The target is a DUF1653 domain-containing protein.

Target sequence: MSDAPPSPHPSAAPTALPSSHGAGDPLAPLPEAPPGRYRHYKGGEYEVRGVVRHSETLEPLVLYRPLYGDSGLWVRPHAMFFGSVEVDGRAVPRFARIGD

Starting nanobody, numbered sequentially: EVQLVESGGGLVQPGGSLRLSCAASGSISRFFAMAWYRQAPGKGRELVAGIFIGGNTNYADSVKGRFTISRDNAKNTLYLQMNSLRPEDTAVYYCAFDLDDLSDSGEYQYWGQGTLVTVSS

All structures and binding outcomes here are computed predictions, not measurements.

## Round 1: D101N

Problem: Is binding diminished in the D101N variant compared with the reference, the best design so far (initially the starting nanobody)?

Solution: Yes, predicted binding is diminished. In the binder's CDR3, Asp101 rests against target His40 and holds target Arg76 through a salt bridge and a backbone hydrogen bond. The asparagine variant cannot be placed reliably on the target. Asparagine is similar in size but neutral, which suggests that the carboxylate matters.

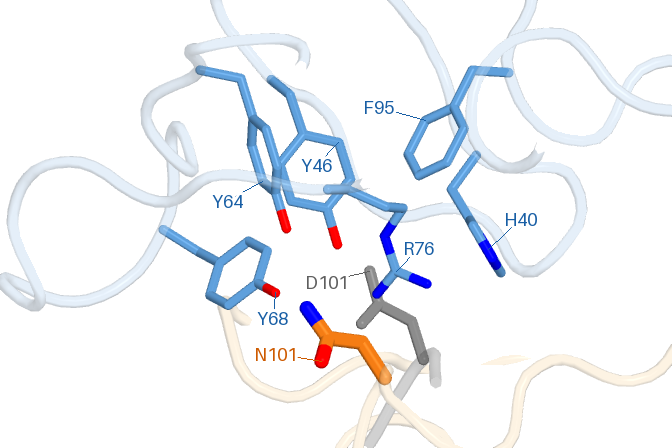
D101N near target His40, Tyr46 and Arg76, with the old side chain gray, the new one orange and target residues blue. In every panel, a dashed line is a polar contact in that particular model; a bond that most other predictions lack is treated as absent in the text.

## Round 2: F52H

Problem: Does the F52H variant gain or lose affinity compared with the reference?

Solution: It gains predicted affinity and becomes the reference. In CDR2, Phe52 lies against target Gly43 and Gly44; histidine keeps both contacts and also reaches target Lys42 and Tyr68. The binder shifts, and its framework Leu47 gains a backbone hydrogen bond to target Asp88. Binder Phe32 leaves target His40, and binder Asp101 loses its salt bridge, so that bridge appears dispensable. A smaller, more polar ring may better suit the exposed backbone of the glycines.

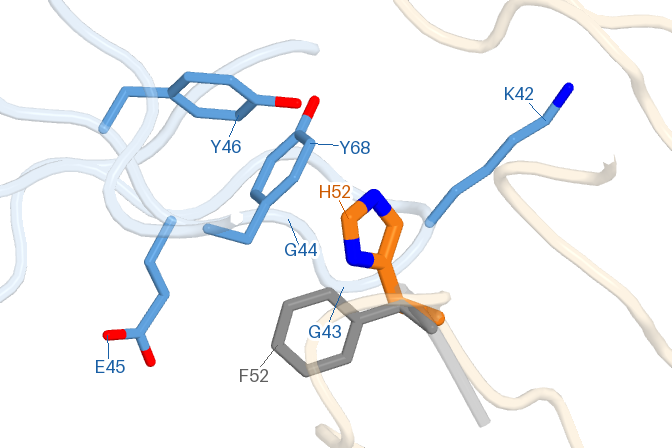
F52H beside target Lys42, Gly43, Gly44 and Tyr68.

## Round 3: I53Y, D104H, Y108M

Problem: Is binding better after I53Y, D104H and Y108M, or not?

Solution: It is predicted to be far worse. In the reference, binder Ile53 touches target Tyr68 and binder Tyr108 touches target Lys42, while binder Asp104 hydrogen-bonds to target Tyr41 and pairs with the charge of target Arg94. The variant has no dependable pose, and the loss cannot be assigned to any single mutation.

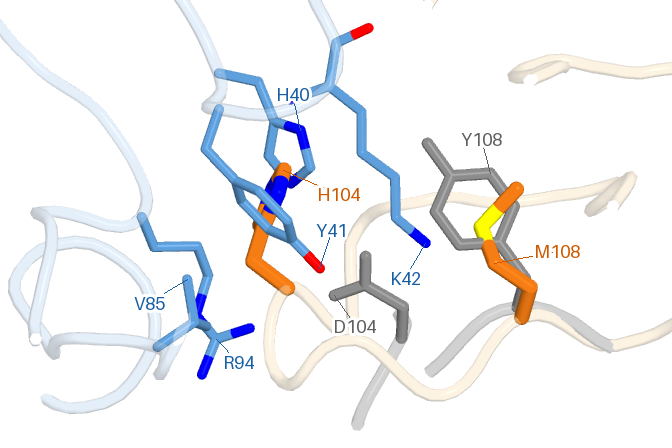
D104H and Y108M laid onto the earlier design's pose, near target Tyr41, Lys42 and Arg94.

## Round 4: L102Q

Problem: Suppose you might order the L102Q variant. Does it bind better or worse than the reference?

Solution: Neither; modelled binding is about the same, and the mutation is not kept. In CDR3, Leu102 contacts target Tyr46 and makes a backbone hydrogen bond to target Arg76. Glutamine retains both and adds packing and a hydrogen bond with target Tyr64. The new bond may only repay the cost of stripping water from the amide.

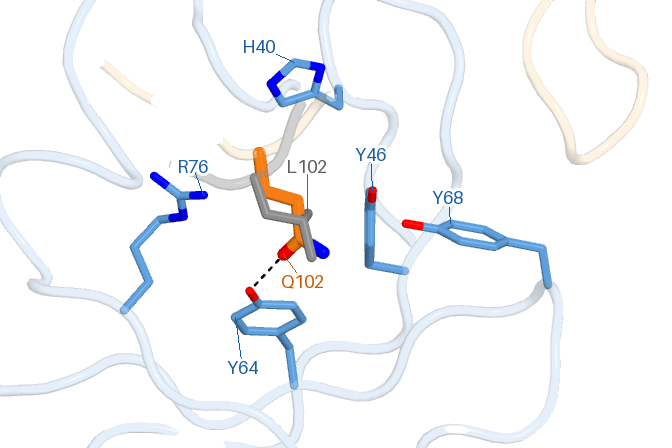
L102Q among target Tyr46, Tyr64 and Arg76.

## Round 5: F32V, L102Q, D104P

Problem: Is binding diminished in the variant carrying F32V, L102Q and D104P?

Solution: No, predicted binding is enhanced, and all three mutations join the reference. In CDR1, Val32 keeps phenylalanine's contact with target Tyr68. Binder Gln102 now hydrogen-bonds to target Tyr46, Tyr64 and Arg76 and lies against target Trp74. Binder Pro104 trades aspartate's hydrogen bond and salt bridge for contact with target Met80 and a backbone hydrogen bond to target Arg94. Target Lys42 gains a backbone hydrogen bond with binder Gly106 but loses touch with binder His52.

Since L102Q alone changes little, the other mutations probably contribute, perhaps with proline shaping CDR3 so that glutamine fits better. Neither is tested separately.

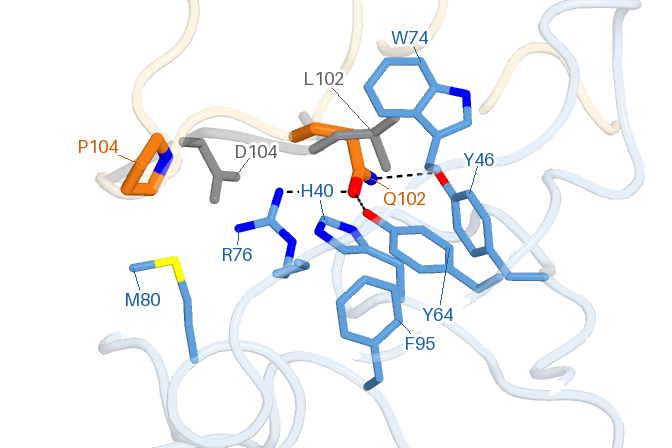
L102Q and D104P with target Tyr46, Tyr64, Trp74, Arg76 and Met80.

## Round 6: D100G

Problem: Does the D100G variant gain or lose affinity?

Solution: It loses a great deal of predicted affinity. Neither aspartate nor glycine at this CDR3 position makes a lasting target contact. Yet the pose moves: binder Asp101 loses its packing and backbone hydrogen bond with target His40, and binder Leu47 loses its bond to target Asp88. Flexible glycine may loosen a loop shape that the contacts depend on.

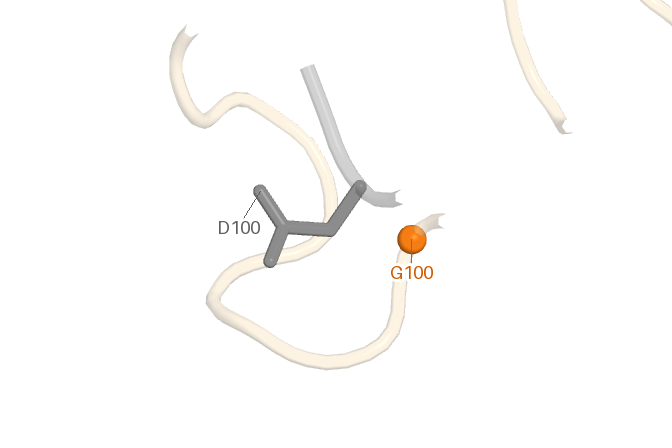
D100G, with no target residue close enough to draw.

## Round 7: V32F, Q102I, E107D

Problem: Is binding better after V32F, Q102I and E107D, or not?

Solution: No, computed binding is far worse. Restored binder Phe32 touches target His40 and Lys42 as well as Tyr68, and binder position 107 only grazes Lys42 either way. Binder Ile102 lacks glutamine's hydrogen bonds and merely brushes target Arg76 and Met80, while binder Asp101 comes away from His40 and Lys42. Losing that polar network is a plausible cause, though the mutations are not separated.

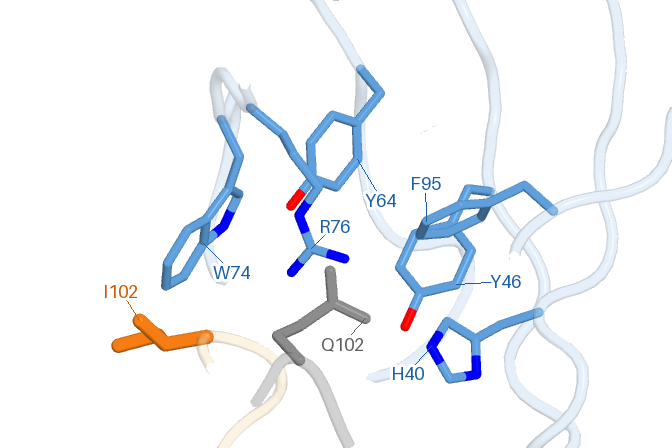
Q102I near target Tyr46, Tyr64, Trp74 and Arg76.

## Round 8: N58E, D98G, D100E

Problem: You are considering a variant with N58E, D98G and D100E. Does it bind better or worse?

Solution: Worse; expected binding drops steeply, and no reliable pose emerges. In the reference, binder Asn58 skims target Tyr41 and Lys42, binder Asp98 forms a salt bridge with Lys42, and binder Asp100 has no stable contact. Glycine cannot make that bridge and may also slacken CDR3, but either new glutamate could share the blame.

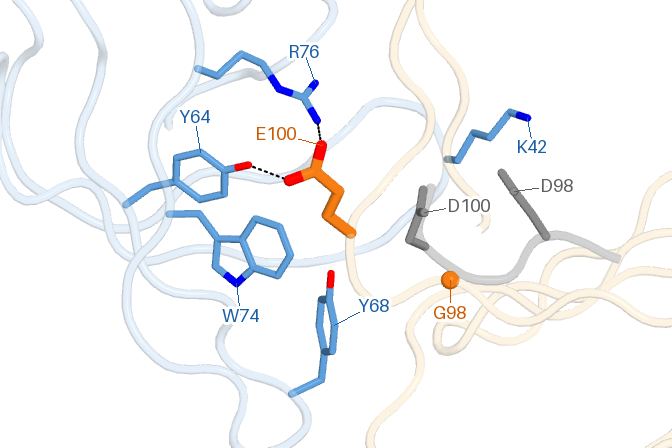
D100E and D98G with target Lys42, Tyr68 and Arg76.

## Round 9: I53P

Problem: Is binding diminished in the I53P variant?

Solution: Yes, predicted binding is greatly diminished. In CDR2, Ile53 presses its hydrophobic side chain against target Tyr68; with proline, the binder's placement is uncertain. Proline restricts the backbone and removes its amide hydrogen, so it may distort the loop as well as alter that contact.

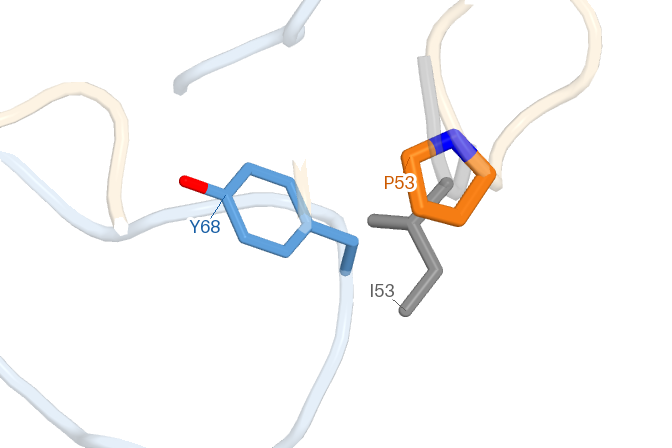
I53P beside target Tyr68.

## Round 10: N56R, N58E, S103Y

Problem: Does combining N56R, N58E and S103Y gain or lose affinity?

Solution: It loses heavily in computed affinity. In CDR2, Asn56 sits against target Gly43 and hydrogen-bonds to both its backbone and target Glu45. Binder Asn58 and Ser103 make only glancing contacts, the latter with target Arg94. All three replacements are larger and may crowd the interface, but without a trustworthy pose the cause stays open.

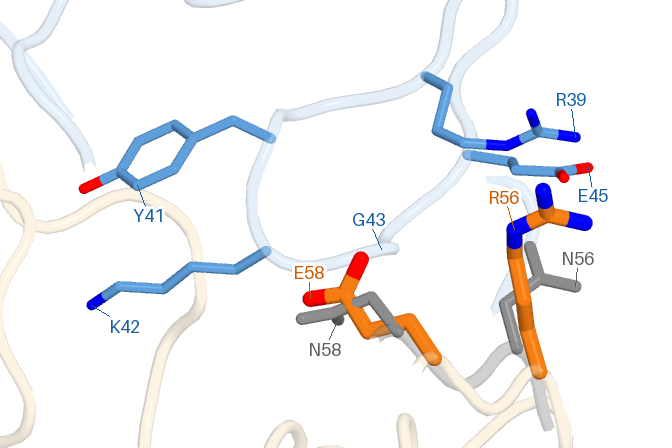
N56R and N58E near target Arg39, Lys42, Gly43 and Glu45.

## Round 11: H52R

Problem: Is binding better after H52R, or not?

Solution: No, it is predicted to be much worse. Binder His52 fits against target Gly43, Gly44 and Tyr68, whereas arginine ends up near the like charge of target Arg76 in a shifted pose. Binder Leu47 and Asn56 lose their bonds to target Asp88 and Gly43, although binder Glu107 gains a backbone bond to target Lys42. This site seems to prefer a compact ring to a long cation.

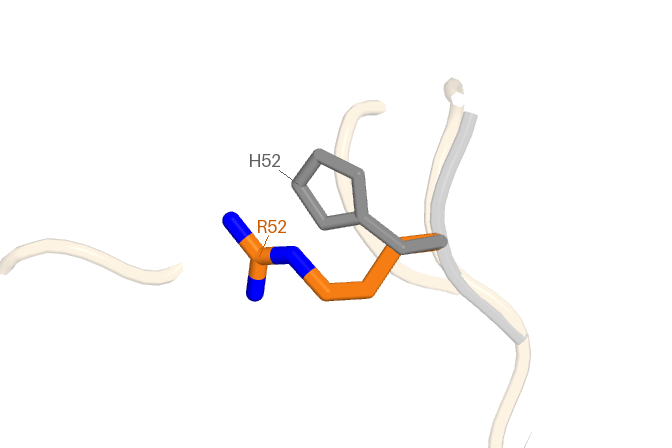
H52R with the old binder laid onto the new pose and no target residue close enough to draw.

## Round 12: N56L, S103T, G106N

Problem: A variant with N56L, S103T and G106N is available to order. Does it bind better or worse?

Solution: Worse; modelled binding falls sharply, leaving no convincing pose. Leucine cannot reproduce the side-chain hydrogen bonding of binder Asn56 at target Gly43 and Glu45. Replacing binder Gly106 could disturb its backbone bond to target Lys42, while binder Ser103 has only a faint contact to lose. Their individual effects are unknown.

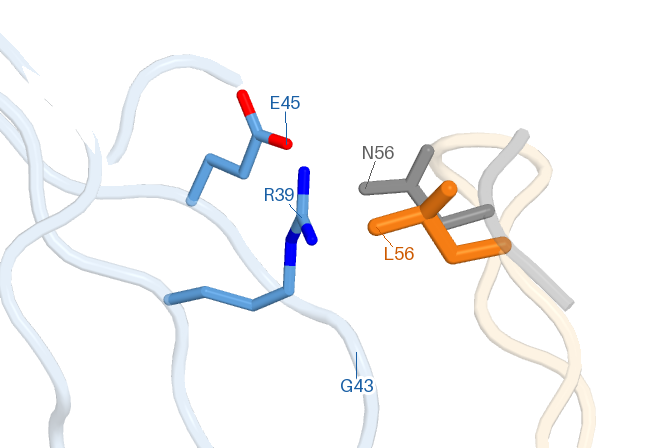
N56L near target Arg39, Gly43 and Glu45.

## Round 13: Y108E

Problem: Is binding diminished in the Y108E variant?

Solution: Yes, predicted binding is severely diminished. In CDR3, Tyr108 lies against target Lys42. Glutamate offers an opposite charge to that lysine, yet the variant finds no well-defined pose. The lysine's long hydrocarbon stem may be better served here by an aromatic surface than by another acid in an already acidic loop.

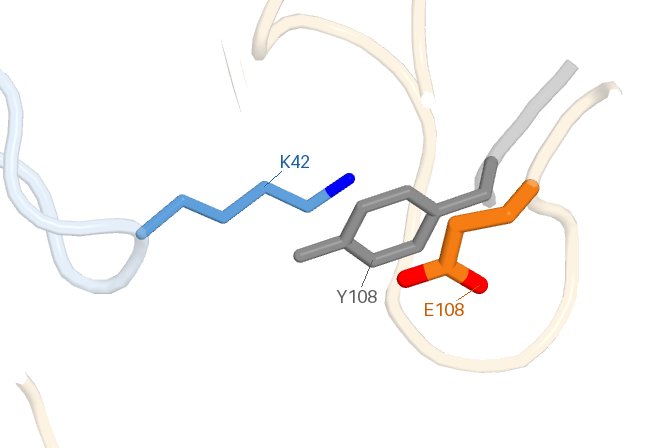
Y108E beside target Lys42.

## Round 14: N56T

Problem: Does the N56T variant gain or lose affinity?

Solution: It suffers a large loss of predicted affinity. Binder Thr56 keeps asparagine's contact with target Gly43 and the hydrogen bond to its backbone, but lacks the bond to target Glu45. Threonine is probably too short to span both partners, which points to the Glu45 bond as important.

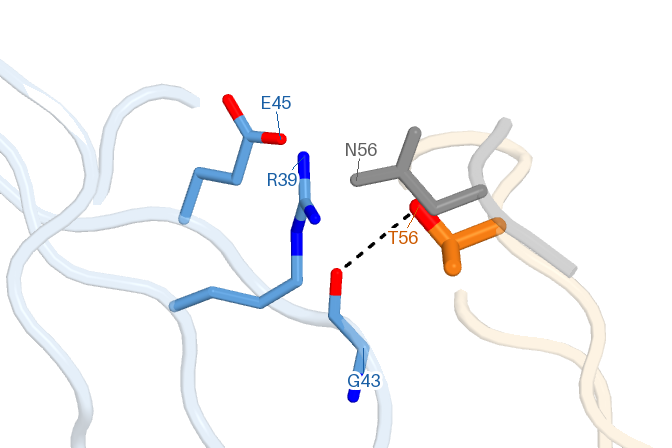
N56T near target Arg39, Gly43 and Glu45.

## Round 15: D101M, Q102D, S105I

Problem: Is binding better after D101M, Q102D and S105I, or not?

Solution: No, computed binding is far worse. Binder Met101 touches target His40 and Tyr46 without aspartate's hydrogen bonds to them. Binder Asp102 forms a salt bridge with target Arg76 but gives up glutamine's network, and binder Ile105 loses serine's light touch on target Tyr41. Binder Pro104 also leaves target Met80, and the backbone bond to target Lys42 passes from binder Gly106 to Glu107. One new charge pair apparently cannot offset these combined changes.

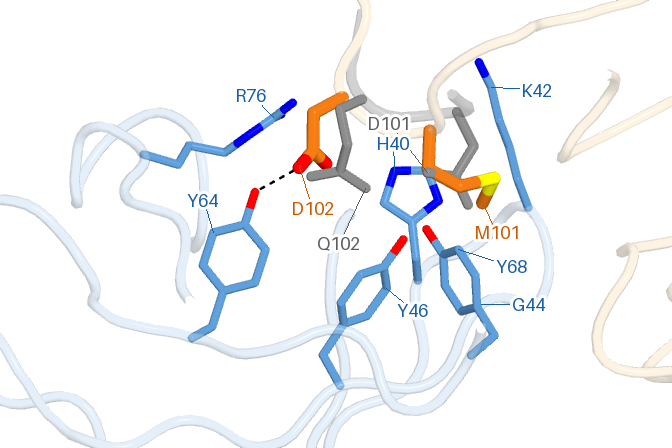
Q102D and D101M among target His40, Tyr46, Tyr64 and Arg76.

## Round 16: E107A

Problem: You are weighing an order for the E107A variant. Does it bind better or worse?

Solution: Worse; expected binding drops. Both glutamate and alanine at this CDR3 position only brush target Lys42. Elsewhere, binder Gly106 gains a backbone hydrogen bond to target Tyr41, while binder Gln102 loses its bond to target Tyr46. The effect may therefore be indirect, passing through the loop.

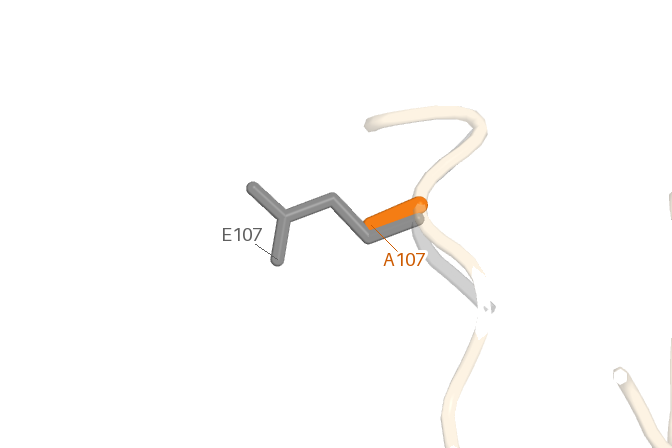
E107A, with no target residue near enough to show.

## Round 17: T57S

Problem: Is binding diminished in the T57S variant?

Solution: No, predicted binding is about the same, and the reference keeps threonine. Neither residue at this CDR2 position contacts the target consistently, so the missing methyl group probably matters little.

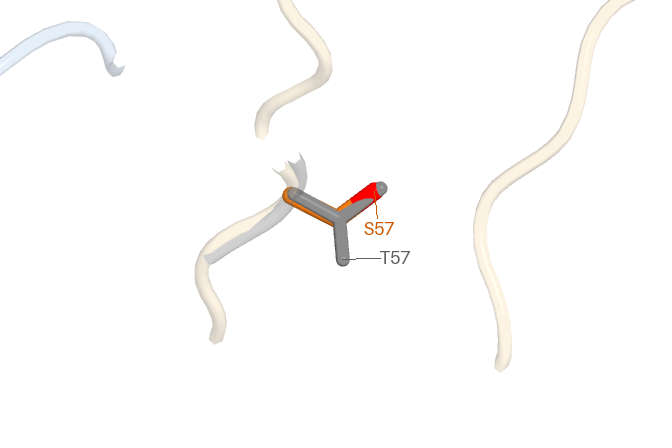
T57S, with no target residue within drawing range.

## Round 18: A33V

Problem: Does the A33V variant gain or lose affinity?

Solution: It gains predicted affinity and becomes the reference. In CDR1, both alanine and valine contact target Lys42, and the larger valine may cover the lysine's stem more snugly. The salt bridge from binder Asp98 to that lysine disappears, however, so the contacts alone do not fully explain the gain.

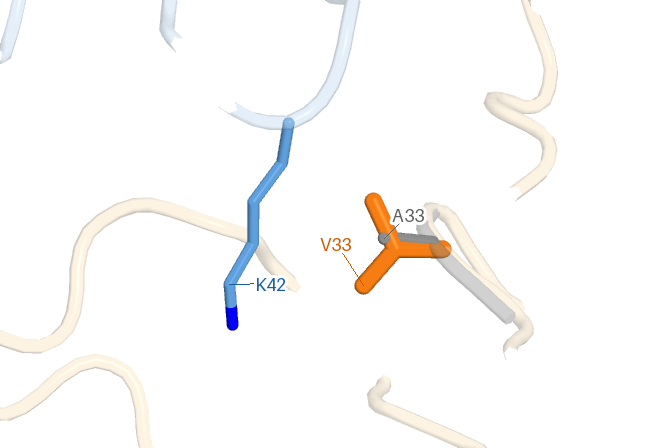
A33V beside target Lys42.

## What the predictions favor

The best design overall carries F32V, A33V, F52H, L102Q and D104P. It is predicted to bind far better than the starting nanobody, with moderate confidence in its modelled interface.

Final sequence: EVQLVESGGGLVQPGGSLRLSCAASGSISRFVVMAWYRQAPGKGRELVAGIHIGGNTNYADSVKGRFTISRDNAKNTLYLQMNSLRPEDTAVYYCAFDLDDQSPSGEYQYWGQGTLVTVSS

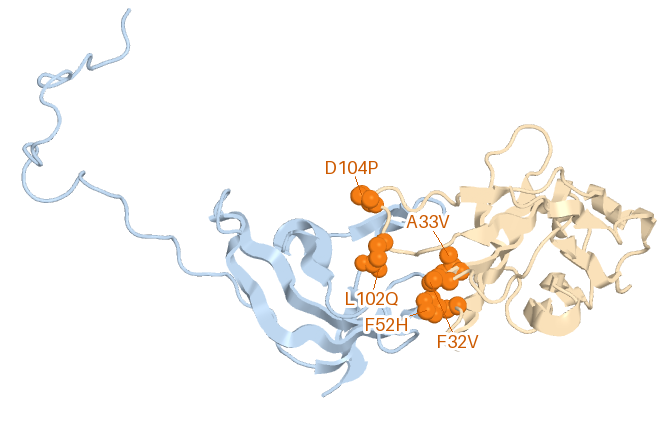
The whole final complex, with the target pale blue, the binder pale orange and side chains that differ from the start as orange spheres.

In CDR3, the predictions favor well-placed hydrogen bonds: Asp101 against target His40, Tyr46 and Tyr68, and Gln102 among target Tyr46, Tyr64 and Arg76. The glutamine's gain comes only in company with binder Val32, beside target Tyr68, and binder Pro104, beside target Met80. Around target Lys42, they favor nonpolar and aromatic cover from binder Val33 and Tyr108, with a backbone bond from Gly106.

In CDR2, they favor a compact polar ring at 52 over target Gly43 and Gly44, hydrophobic Ile53 against target Tyr68, and Asn56 spanning target Gly43 and Glu45. Framework Leu47 and Asp61 add contacts with target Asp88 and Arg90, though neither position is tested by mutation.

The predictions disfavor arginine at binder position 52, proline at 53, threonine at 56, asparagine at 101 and glutamate at 108. They also disfavor trimming binder Asp100 or Glu107, which may support CDR3 despite making little or no target contact. Salt bridges alone are a poor guide here, since every improvement gives one up; close fit, hydrogen bonds and loop shape appear to count for more.